The target was a glyoxalase from Psychroflexus.

Target sequence: MKTRDEDIISIRVEIPNAKVSSLTLSLESFQNSTLRPIAKFQNDILLSIFENYIIRYKNAFHKLGHEEKLKYIENTVKKDSKFKNLIRGIFMGHFTIEEYKFYIENASEINKRIINLTKERLQTEIHYFEKQSAQNSSELKTP

Starting minibinder: GLSKEERIELLNELIYIVEKMKRLAFEFYSYLMEEAEKFGKESGNEEEKKKIQDDISSYHQSVRKRFEAFEDTLMALLQ

Co-folded model of the target and the binder:
Amino acid sequence: MKTRDEDIISIRVEIPNAKVSSLTLSLESFQNSTLRPIAKFQNDILLSIFENYIIRYKNAFHKLGHEEKLKYIENTVKKDSKFKNLIRGIFMGHFTIEEYKFYIENASEINKRIINLTKERLQTEIHYFEKQSAQNSSELKTP
Amino acid sequence: GLSKEERIELLNELIYIVEKMKRLAFEFYSYLMEEAEKFGKESGNEEEKKKIQDDISSYHQSVRKRFEAFEDTLMALLQ
């Protein structure tokens, strides 16, 4: 178990700034210096958002086998417009102004990367939603 | 040594490799979870299935955390 101090130090990792001085630095560099750190910093809220999504759709997710759960996640992240807009807002809210300027010039590609990063994070954290299943049973005891 | 641009390209390559390894580890985890599902179906032993799946999940979390920590170091070097 990590201490609070270790968690705080982890949070202090500076969000990569928009010192991408030219477009010759690749979209890959932006992904690794900006998008991945934001996804890691925002891990818990991303998980909580999908938790709420499962509940809003009547816990159908929990009835699925493992492979179907992975597909459910992919479909949600790629096809649900409201979910996608919320996720993009979470990332954009953490951009510096310079990062945002880069984003608007490359929006189509960066949006695809945001969606893919979110999909992969939710899929690899699928064990988290297994705990939700157990907790939901306990919490439904008092509506 | 390395120029700023060459260092960035090296770090991006290393991060890419770590991401591939994380994906491979996740695919192995998914395979093991599916095999545990088959075991539960064929044996009817849901209690043993759950124990096996809990162990697989615990192992996966540990491996993922190790790769995440290494990736954090690489991303910090991009600063």

All structures and outcomes here were computed, and none was confirmed by experiment.

## Mutant 1

The starting design, the first template, received Phe26Gln/Gln79His. Phe26, on binder helix 1, had rested against the target's Leu70, Gln123 and Thr124, while the terminal Gln79 had grazed target Glu14 and Pro16.

The result was a predicted loss, and the mutant could not be placed reliably on the target. Trading a broad aromatic ring for a polar amide probably removed useful packing, although the two substitutions were not separated.

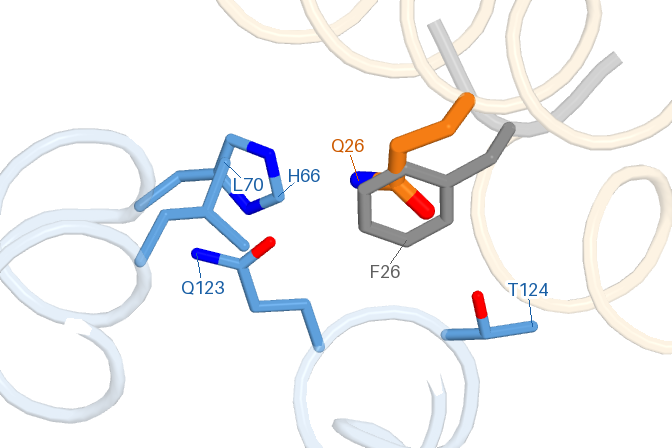
Phe26Gln, with the old side chain in gray, the new one in orange, and target His66, Leu70, Gln123 and Thr124 in blue. Throughout, dashed lines are the polar contacts of just the one model drawn; the discussion ignores those that don't recur across predictions.

## Mutant 2

Ser57Tyr/Glu68Trp changed helix 2. Ser57 had just reached target His127, and Glu68 had formed salt bridges with target Lys40 and Arg121, plus a backbone hydrogen bond to that lysine.

Predicted binding was essentially unchanged, so the template stayed. Tyr57 lay against target His127 and hydrogen-bonded to target Lys131, whereas Trp68 made only glancing contacts. The tyrosine's gains may have offset the lost salt bridges, though contacts elsewhere also came and went.

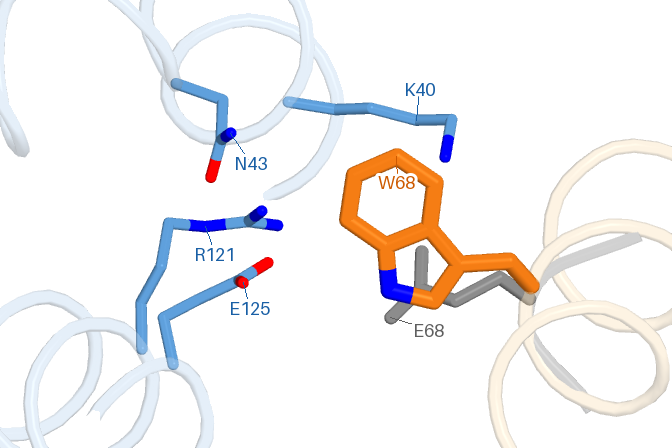
Glu68Trp beside target Lys40, Asn43, Arg121 and Glu125.

## Mutant 3

Glu19Leu/His60Asn altered one residue on each helix. Glu19 had lain along target Arg36 in a salt bridge, and His60 had hydrogen-bonded to the backbone of target Thr124.

This mutant was expected to be a weaker binder, and no dependable binding mode emerged. Leucine cannot pair with arginine's charge, and asparagine has less reach than histidine, so either could have been responsible.

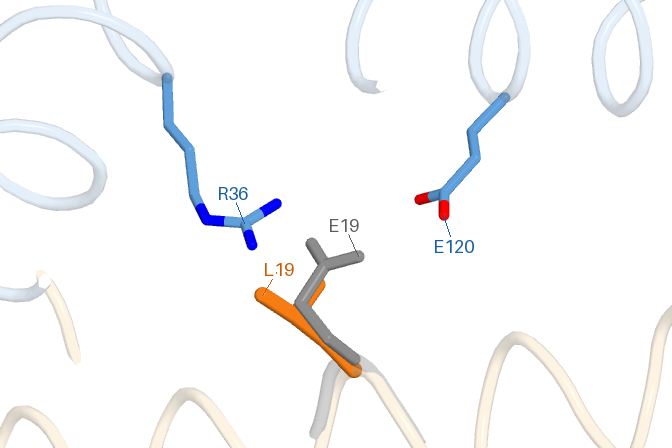
Glu19Leu with target Arg36 and Glu120.

## Mutant 4

Ser30Asn/His60Trp enlarged two hydrogen-bonding residues. Ser30 on helix 1 had bonded to target His66, and His60 on helix 2 to the target backbone at Thr124.

The pair gave a predicted gain and became the template. Both hydrogen bonds survived, while Asn30 added packing against target His66 and Leu70, and Trp60 against target Thr124. Binder Glu71 also gained a salt bridge to target Arg36. Covering more surface without giving up the polar contacts was the likely benefit, though neither substitution could be credited alone.

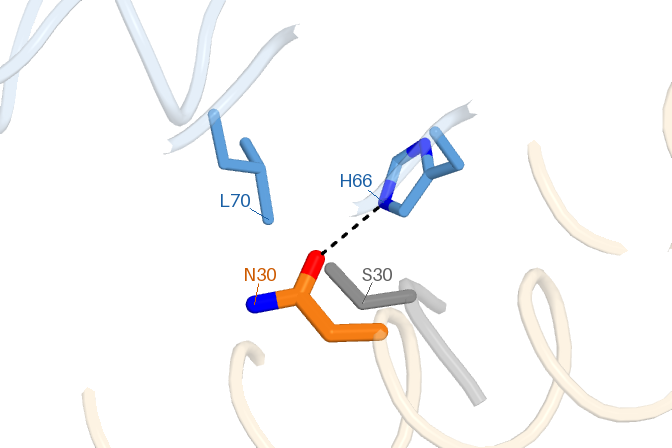
Ser30Asn next to target His66 and Leu70.

## Mutant 5

Next came Tyr29Trp/Glu68Arg. Tyr29 on helix 1 had sat against target His66 and Ile126, and in this template Glu68 only brushed target Lys40.

A large predicted loss followed, with no trustworthy placement of the binder. Tryptophan may have been too bulky for the tyrosine's site, or Arg68 may have been repelled by the target's Lys40 and Arg121.

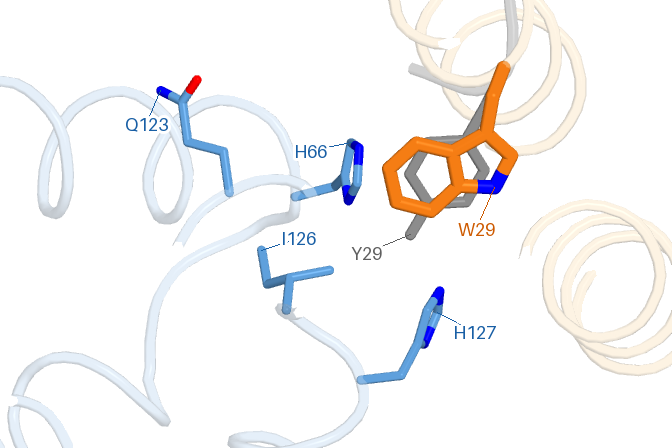
Tyr29Trp among target His66, Gln123, Ile126 and His127.

## Mutant 6

Asn30Lys/Glu34Asp/Trp60Phe/Arg64Met spanned both helices. Asn30 had hydrogen-bonded to target His66, and Glu34 and Trp60 to the target backbone at Glu67 and Thr124, respectively. Arg64 had touched target Thr124 and paired with target Glu125.

The combination was a poorer predicted binder. The binder shifted, and all three hydrogen bonds and the salt bridge disappeared. Lys30 still touched target Leu70, Phe60 and Met64 met target Thr124, and Asp34 stayed near the like charge of target Glu67. Packing alone apparently did not make up for the polar contacts, but which of them mattered was unclear.

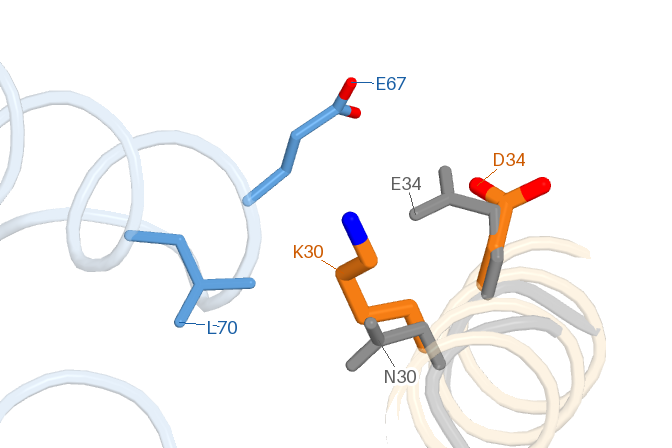
Asn30Lys/Glu34Asp near target Glu67 and Leu70, with the template superimposed on the mutant.

## Mutant 7

In Glu37Leu/Gln79Arg, the helix 1 glutamate had contacted target Gly65 and His66, hydrogen-bonding to the latter's backbone. Gln79 had leaned on target Ile15.

The mutant was expected to bind more weakly. Leu37 found no lasting partner, and Arg79 lay against target Pro16. Leucine's side chain cannot accept a hydrogen bond, which plausibly explained part of the cost.

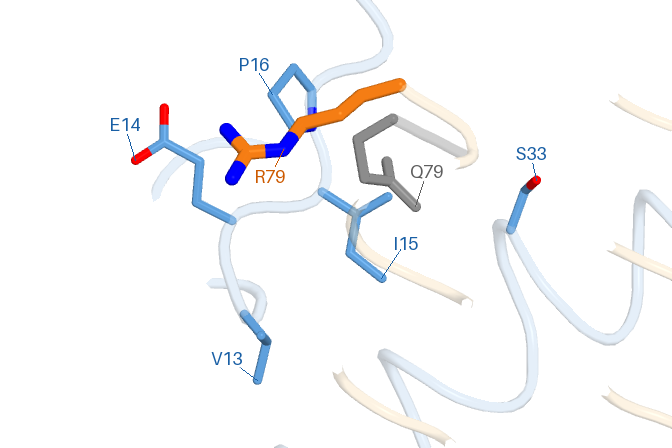
Gln79Arg with target Val13, Glu14, Ile15, Pro16 and Ser33.

## Mutant 8

Asn12Val/Glu68Leu made two polar positions hydrophobic. Asn12, early in helix 1, had touched target Glu28 and hydrogen-bonded to target Ser29 and Asn32. Glu68 had only skimmed target Lys40.

This was a predicted loss. The binder moved, bringing Val12 onto target Ile15 and other residues onto the same loop, while Leu68 had no consistent contact. Asn12's hydrogen bonds had probably helped hold helix 1 in register.

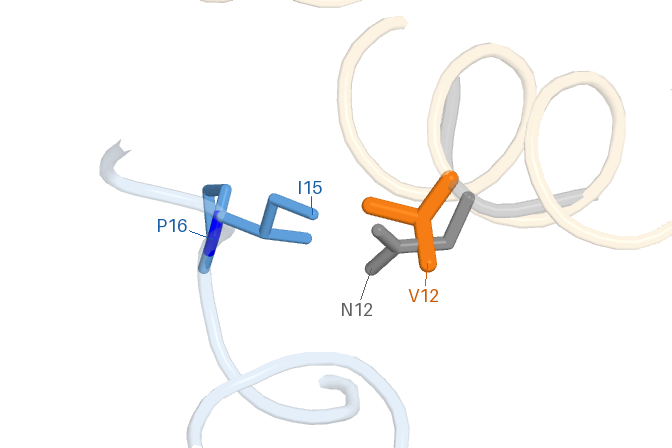
Asn12Val by target Ile15 and Pro16, with the template overlaid on the mutant.

## Mutant 9

Asn30Gln/Arg64Phe lengthened the amide that had bonded to target His66 and touched target Leu70. It also replaced the arginine that had contacted target Thr124 and Glu125.

A poorer predicted binder resulted. Gln30 kept only the contact with target Leu70, and Phe64 only that with target Thr124. Binder Glu68 regained its two salt bridges, which did not compensate. One extra methylene may have carried the amide out of hydrogen-bonding position, though Phe64 could also have contributed.

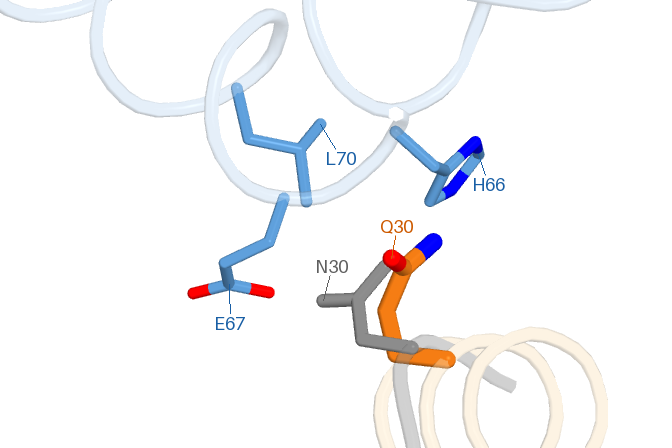
Asn30Gln alongside target His66, Glu67 and Leu70.

## Mutant 10

Ile8Met/Asn12Val changed neighboring turns of helix 1. Ile8 had made marginal contact with target Ser29, and Asn12 had hydrogen-bonded to that serine and to target Asn32.

The outcome was a predicted loss. Met8 settled against target Pro16, and Val12 scarcely reached target Ile15. Valine had now fared poorly with two different partners, suggesting that position 12 needed a hydrogen-bonding side chain.

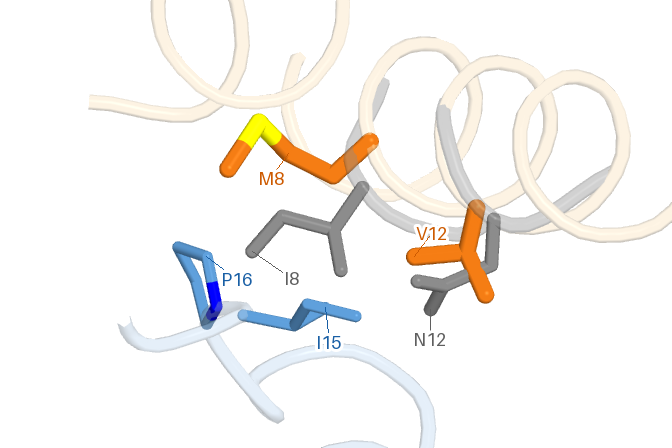
Ile8Met/Asn12Val near target Ile15 and Pro16, with the template aligned to the mutant.

## Mutant 11

Trp60Tyr/Glu71Asp made two conservative changes on helix 2. Trp60 had covered target Thr124 and bonded to its backbone, and Glu71 had formed salt bridges with target Arg36 and Lys40.

This mutant was expected to be a much weaker binder. Tyr60 only grazed target Thr124, and Asp71 made no stable contact. Geometry was the likely problem: tyrosine holds its donor in a different place from tryptophan, and aspartate is one carbon shorter than glutamate.

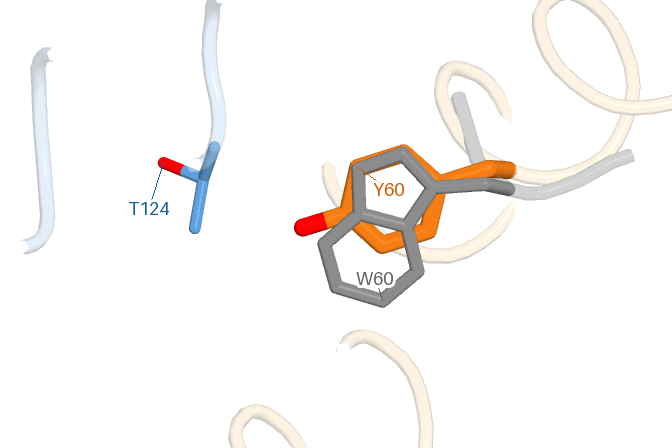
Trp60Tyr beside target Thr124.

## Mutant 12

Ile15Asn/Asn30Arg altered helix 1, where binder Ile15 had rested on target Asn32, and Asn30 had engaged target His66 and Leu70.

The predicted loss was large. Arg30 touched target Leu70 and formed a salt bridge with target Glu67, but the bond to the histidine was gone. Asn15 disengaged, the binder shifted, and Asn12 lost its bond to target Asn32. One new charge pair apparently could not repay disruption at two sites along the helix.

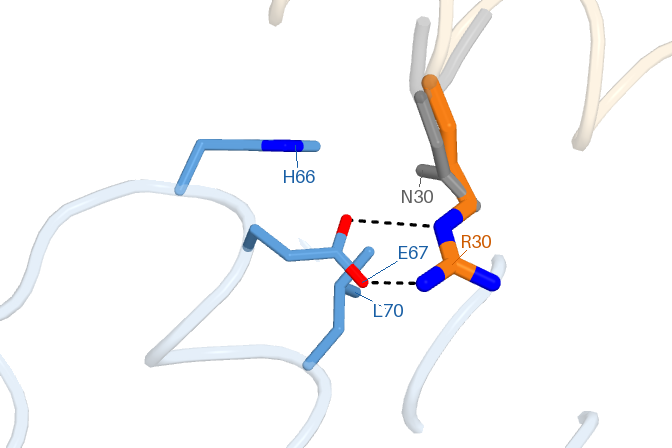
Asn30Arg with target His66, Glu67 and Leu70.

## Mutant 13

Met33Ile/Met75Ile replaced a methionine on each helix. Met33 had lain against target His66, and Met75 across target Arg36, Pro37 and Lys40.

The mutant was a better predicted binder and took over as the template. Ile33 still met target His66, Ile75 retained only target Arg36, and binder Phe26 returned to target Leu70. These contacts did not readily explain the gain. Isoleucine may have helped by having less flexibility to lose on binding.

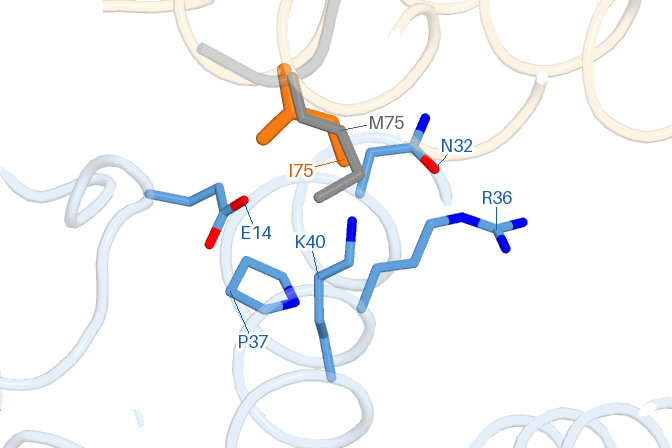
Met75Ile among target Glu14, Asn32, Arg36, Pro37 and Lys40.

## Mutant 14

Arg23Asp/Asn30Thr changed the middle of helix 1. Arg23 had formed a salt bridge with target Glu120, and Asn30 had touched and hydrogen-bonded to target His66.

This was a far poorer predicted binder. It sat differently on the target, with Asp23 unengaged and Thr30 making only faint contacts. Charge reversal near target Glu120 was probably unfavorable, and threonine did not reproduce the bond that serine and asparagine had both made.

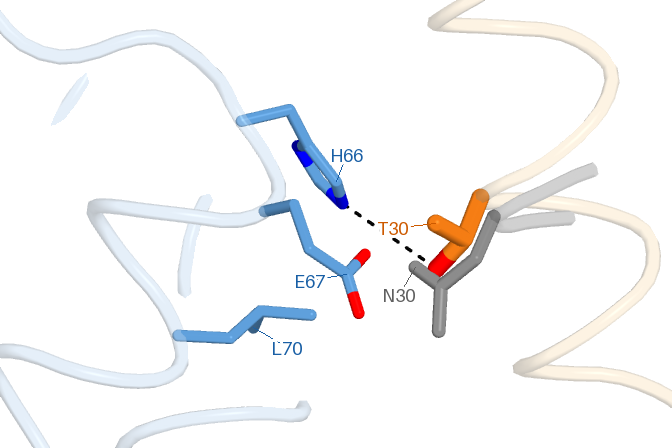
Asn30Thr near target His66, Glu67 and Leu70.

## Mutant 15

Phe26Tyr/Asp72His added a hydroxyl to the ring that had covered target Leu70, Gln123 and Thr124. It also replaced a helix 2 aspartate that had paired with target Lys40.

The mutant was expected to bind far more weakly, and its position on the target was uncertain. As with glutamine earlier, a polar group at position 26 may have been poorly tolerated, but removing the charge at position 72 was an equally possible cause.

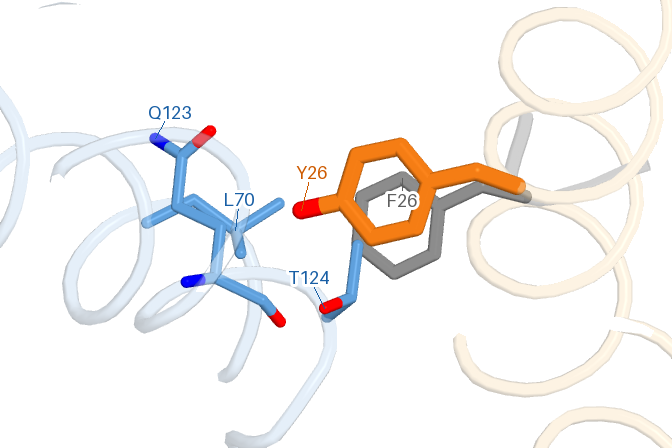
Phe26Tyr with target Leu70, Gln123 and Thr124.

## Mutant 16

In Ile15Asn/Gln61Tyr, the isoleucine had contacted target Asn32, and the helix 2 glutamine had lain against target His127 and hydrogen-bonded to it.

The pair produced a large predicted loss. The binder was displaced, Asn15 had no steady partner, and Tyr61 merely brushed target Glu125 and His127. Both mutants carrying Asn15 had shifted and fared badly, which suggested that a nonpolar side chain there helped seat the helix.

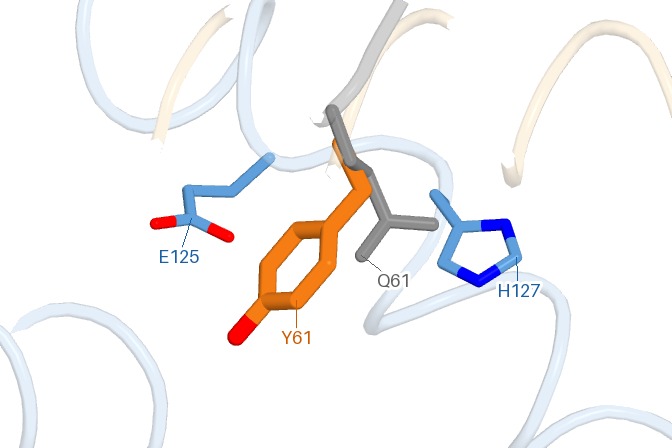
Gln61Tyr beside target Glu125 and His127.

## Mutant 17

Glu34Trp/Glu71Gln removed two negative charges. Glu34 had pressed against the similarly charged target Glu67, and Glu71 had formed a salt bridge with target Arg36.

Predicted binding stayed about level, and the template was kept. Trp34 made no persistent contact, and Gln71 hardly reached target Arg36. Relief of a repulsion may have balanced the loss of an attraction.

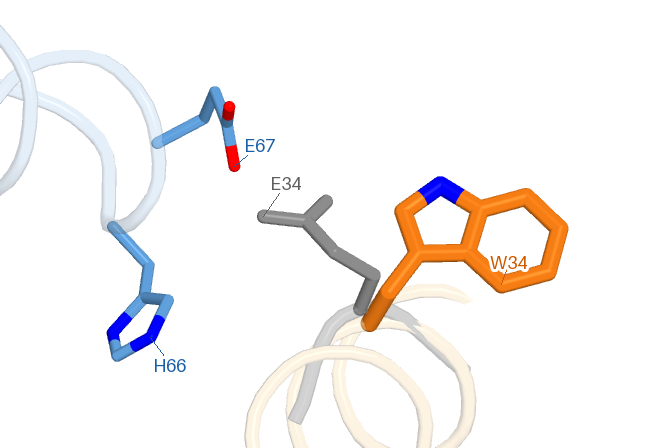
Glu34Trp next to target His66 and Glu67.

## Mutant 18

Asn12Asp/Arg64Asn followed. Asn12 had touched target Glu28 and hydrogen-bonded to target Ser29 and Asn32, while Arg64 had paired with target Glu125.

This was a predicted gain, and both substitutions entered the template. Asp12 preserved both hydrogen bonds, as valine had not, and the binder's Lys4, Glu5 and Ile8 picked up contacts around target Leu23 and Leu25. Asn64 only skimmed the target, so the salt bridge had been dispensable here. Closer seating of the start of helix 1 may have accounted for the gain.

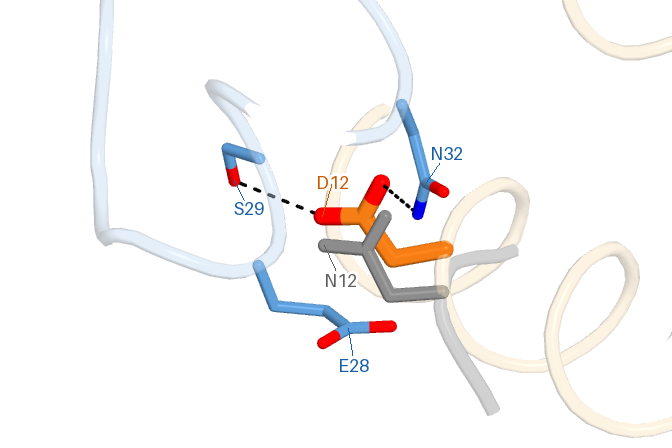
Asn12Asp with target Glu28, Ser29 and Asn32.

## Mutant 19

Ser3Thr/Glu34Val/Gln61Lys/Asn64Leu involved the N-terminal loop and both helices. Ser3 had no regular target partner, Glu34 still abutted target Glu67, Gln61 rested on target His127, and Asn64 lightly touched target Thr124 and Glu125.

The mutant was expected to be a stronger binder and became the template. Val34 fitted against target His66 and Glu67, Leu64 against target Thr124, and binder Glu37 hydrogen-bonded to the backbone of target His66. Lys61 kept the contact with target His127, and Thr3 remained unengaged. Replacing a repelled charge and a loosely engaged amide with nonpolar packing probably helped, though the individual effects were not resolved.

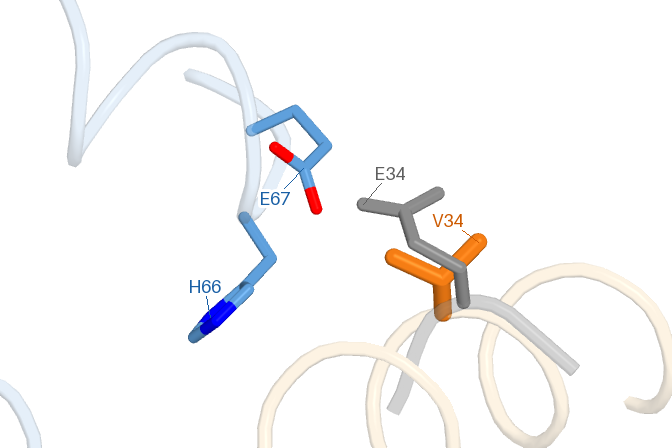
Glu34Val beside target His66 and Glu67.

## What the predictions favored

Mutant 19 was the best design overall and a far better predicted binder than the start, with a confidently modelled interface. It carried Ser3Thr/Asn12Asp/Ser30Asn/Met33Ile/Glu34Val/His60Trp/Gln61Lys/Arg64Leu/Met75Ile.

Final sequence: GLTKEERIELLDELIYIVEKMKRLAFEFYNYLIVEAEKFGKESGNEEEKKKIQDDISSYWKSVLKRFEAFEDTLIALLQ

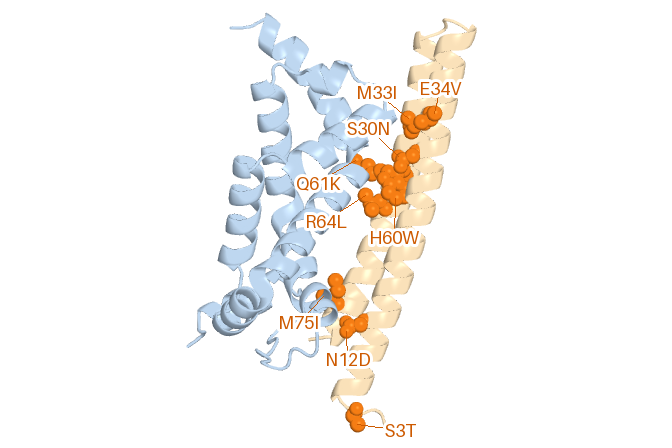
The final complex, with the target in pale blue, the binder in pale orange, and side chains that differ from the start as orange spheres.

Because substitutions always came in groups, the preferences at single positions remained inferences. Most consistently, the predictions favored well-placed hydrogen bonds: Asp or Asn at binder position 12 for target Ser29 and Asn32, Asn30 for target His66, and Glu37 and Trp60 for the target backbone at His66 and Thr124.

Around these, they favored nonpolar or aromatic packing. Binder Ile15 covered target Asn32, Phe26 lay on target Leu70, Gln123 and Thr124, and Tyr29, Ile33 and Val34 gathered around target His66. On helix 2, Leu64 met target Thr124, and Ile75 met target Arg36, Pro37 and Lys40. Charges were largely complementary, with binder Glu19, Glu68, Glu71 and Asp72 facing the target's Arg36, Lys40 and Arg121, and binder Arg23 facing target Glu120.

The predictions argued against valine at position 12, more polar residues at 15 or 26, an acid at 23, and replacements at 30, 37 or 60 that gave up the hydrogen bond, however conservative they looked. Salt bridges were more negotiable: those from positions 64, 68 and 71 were each surrendered in some mutant without a net predicted loss.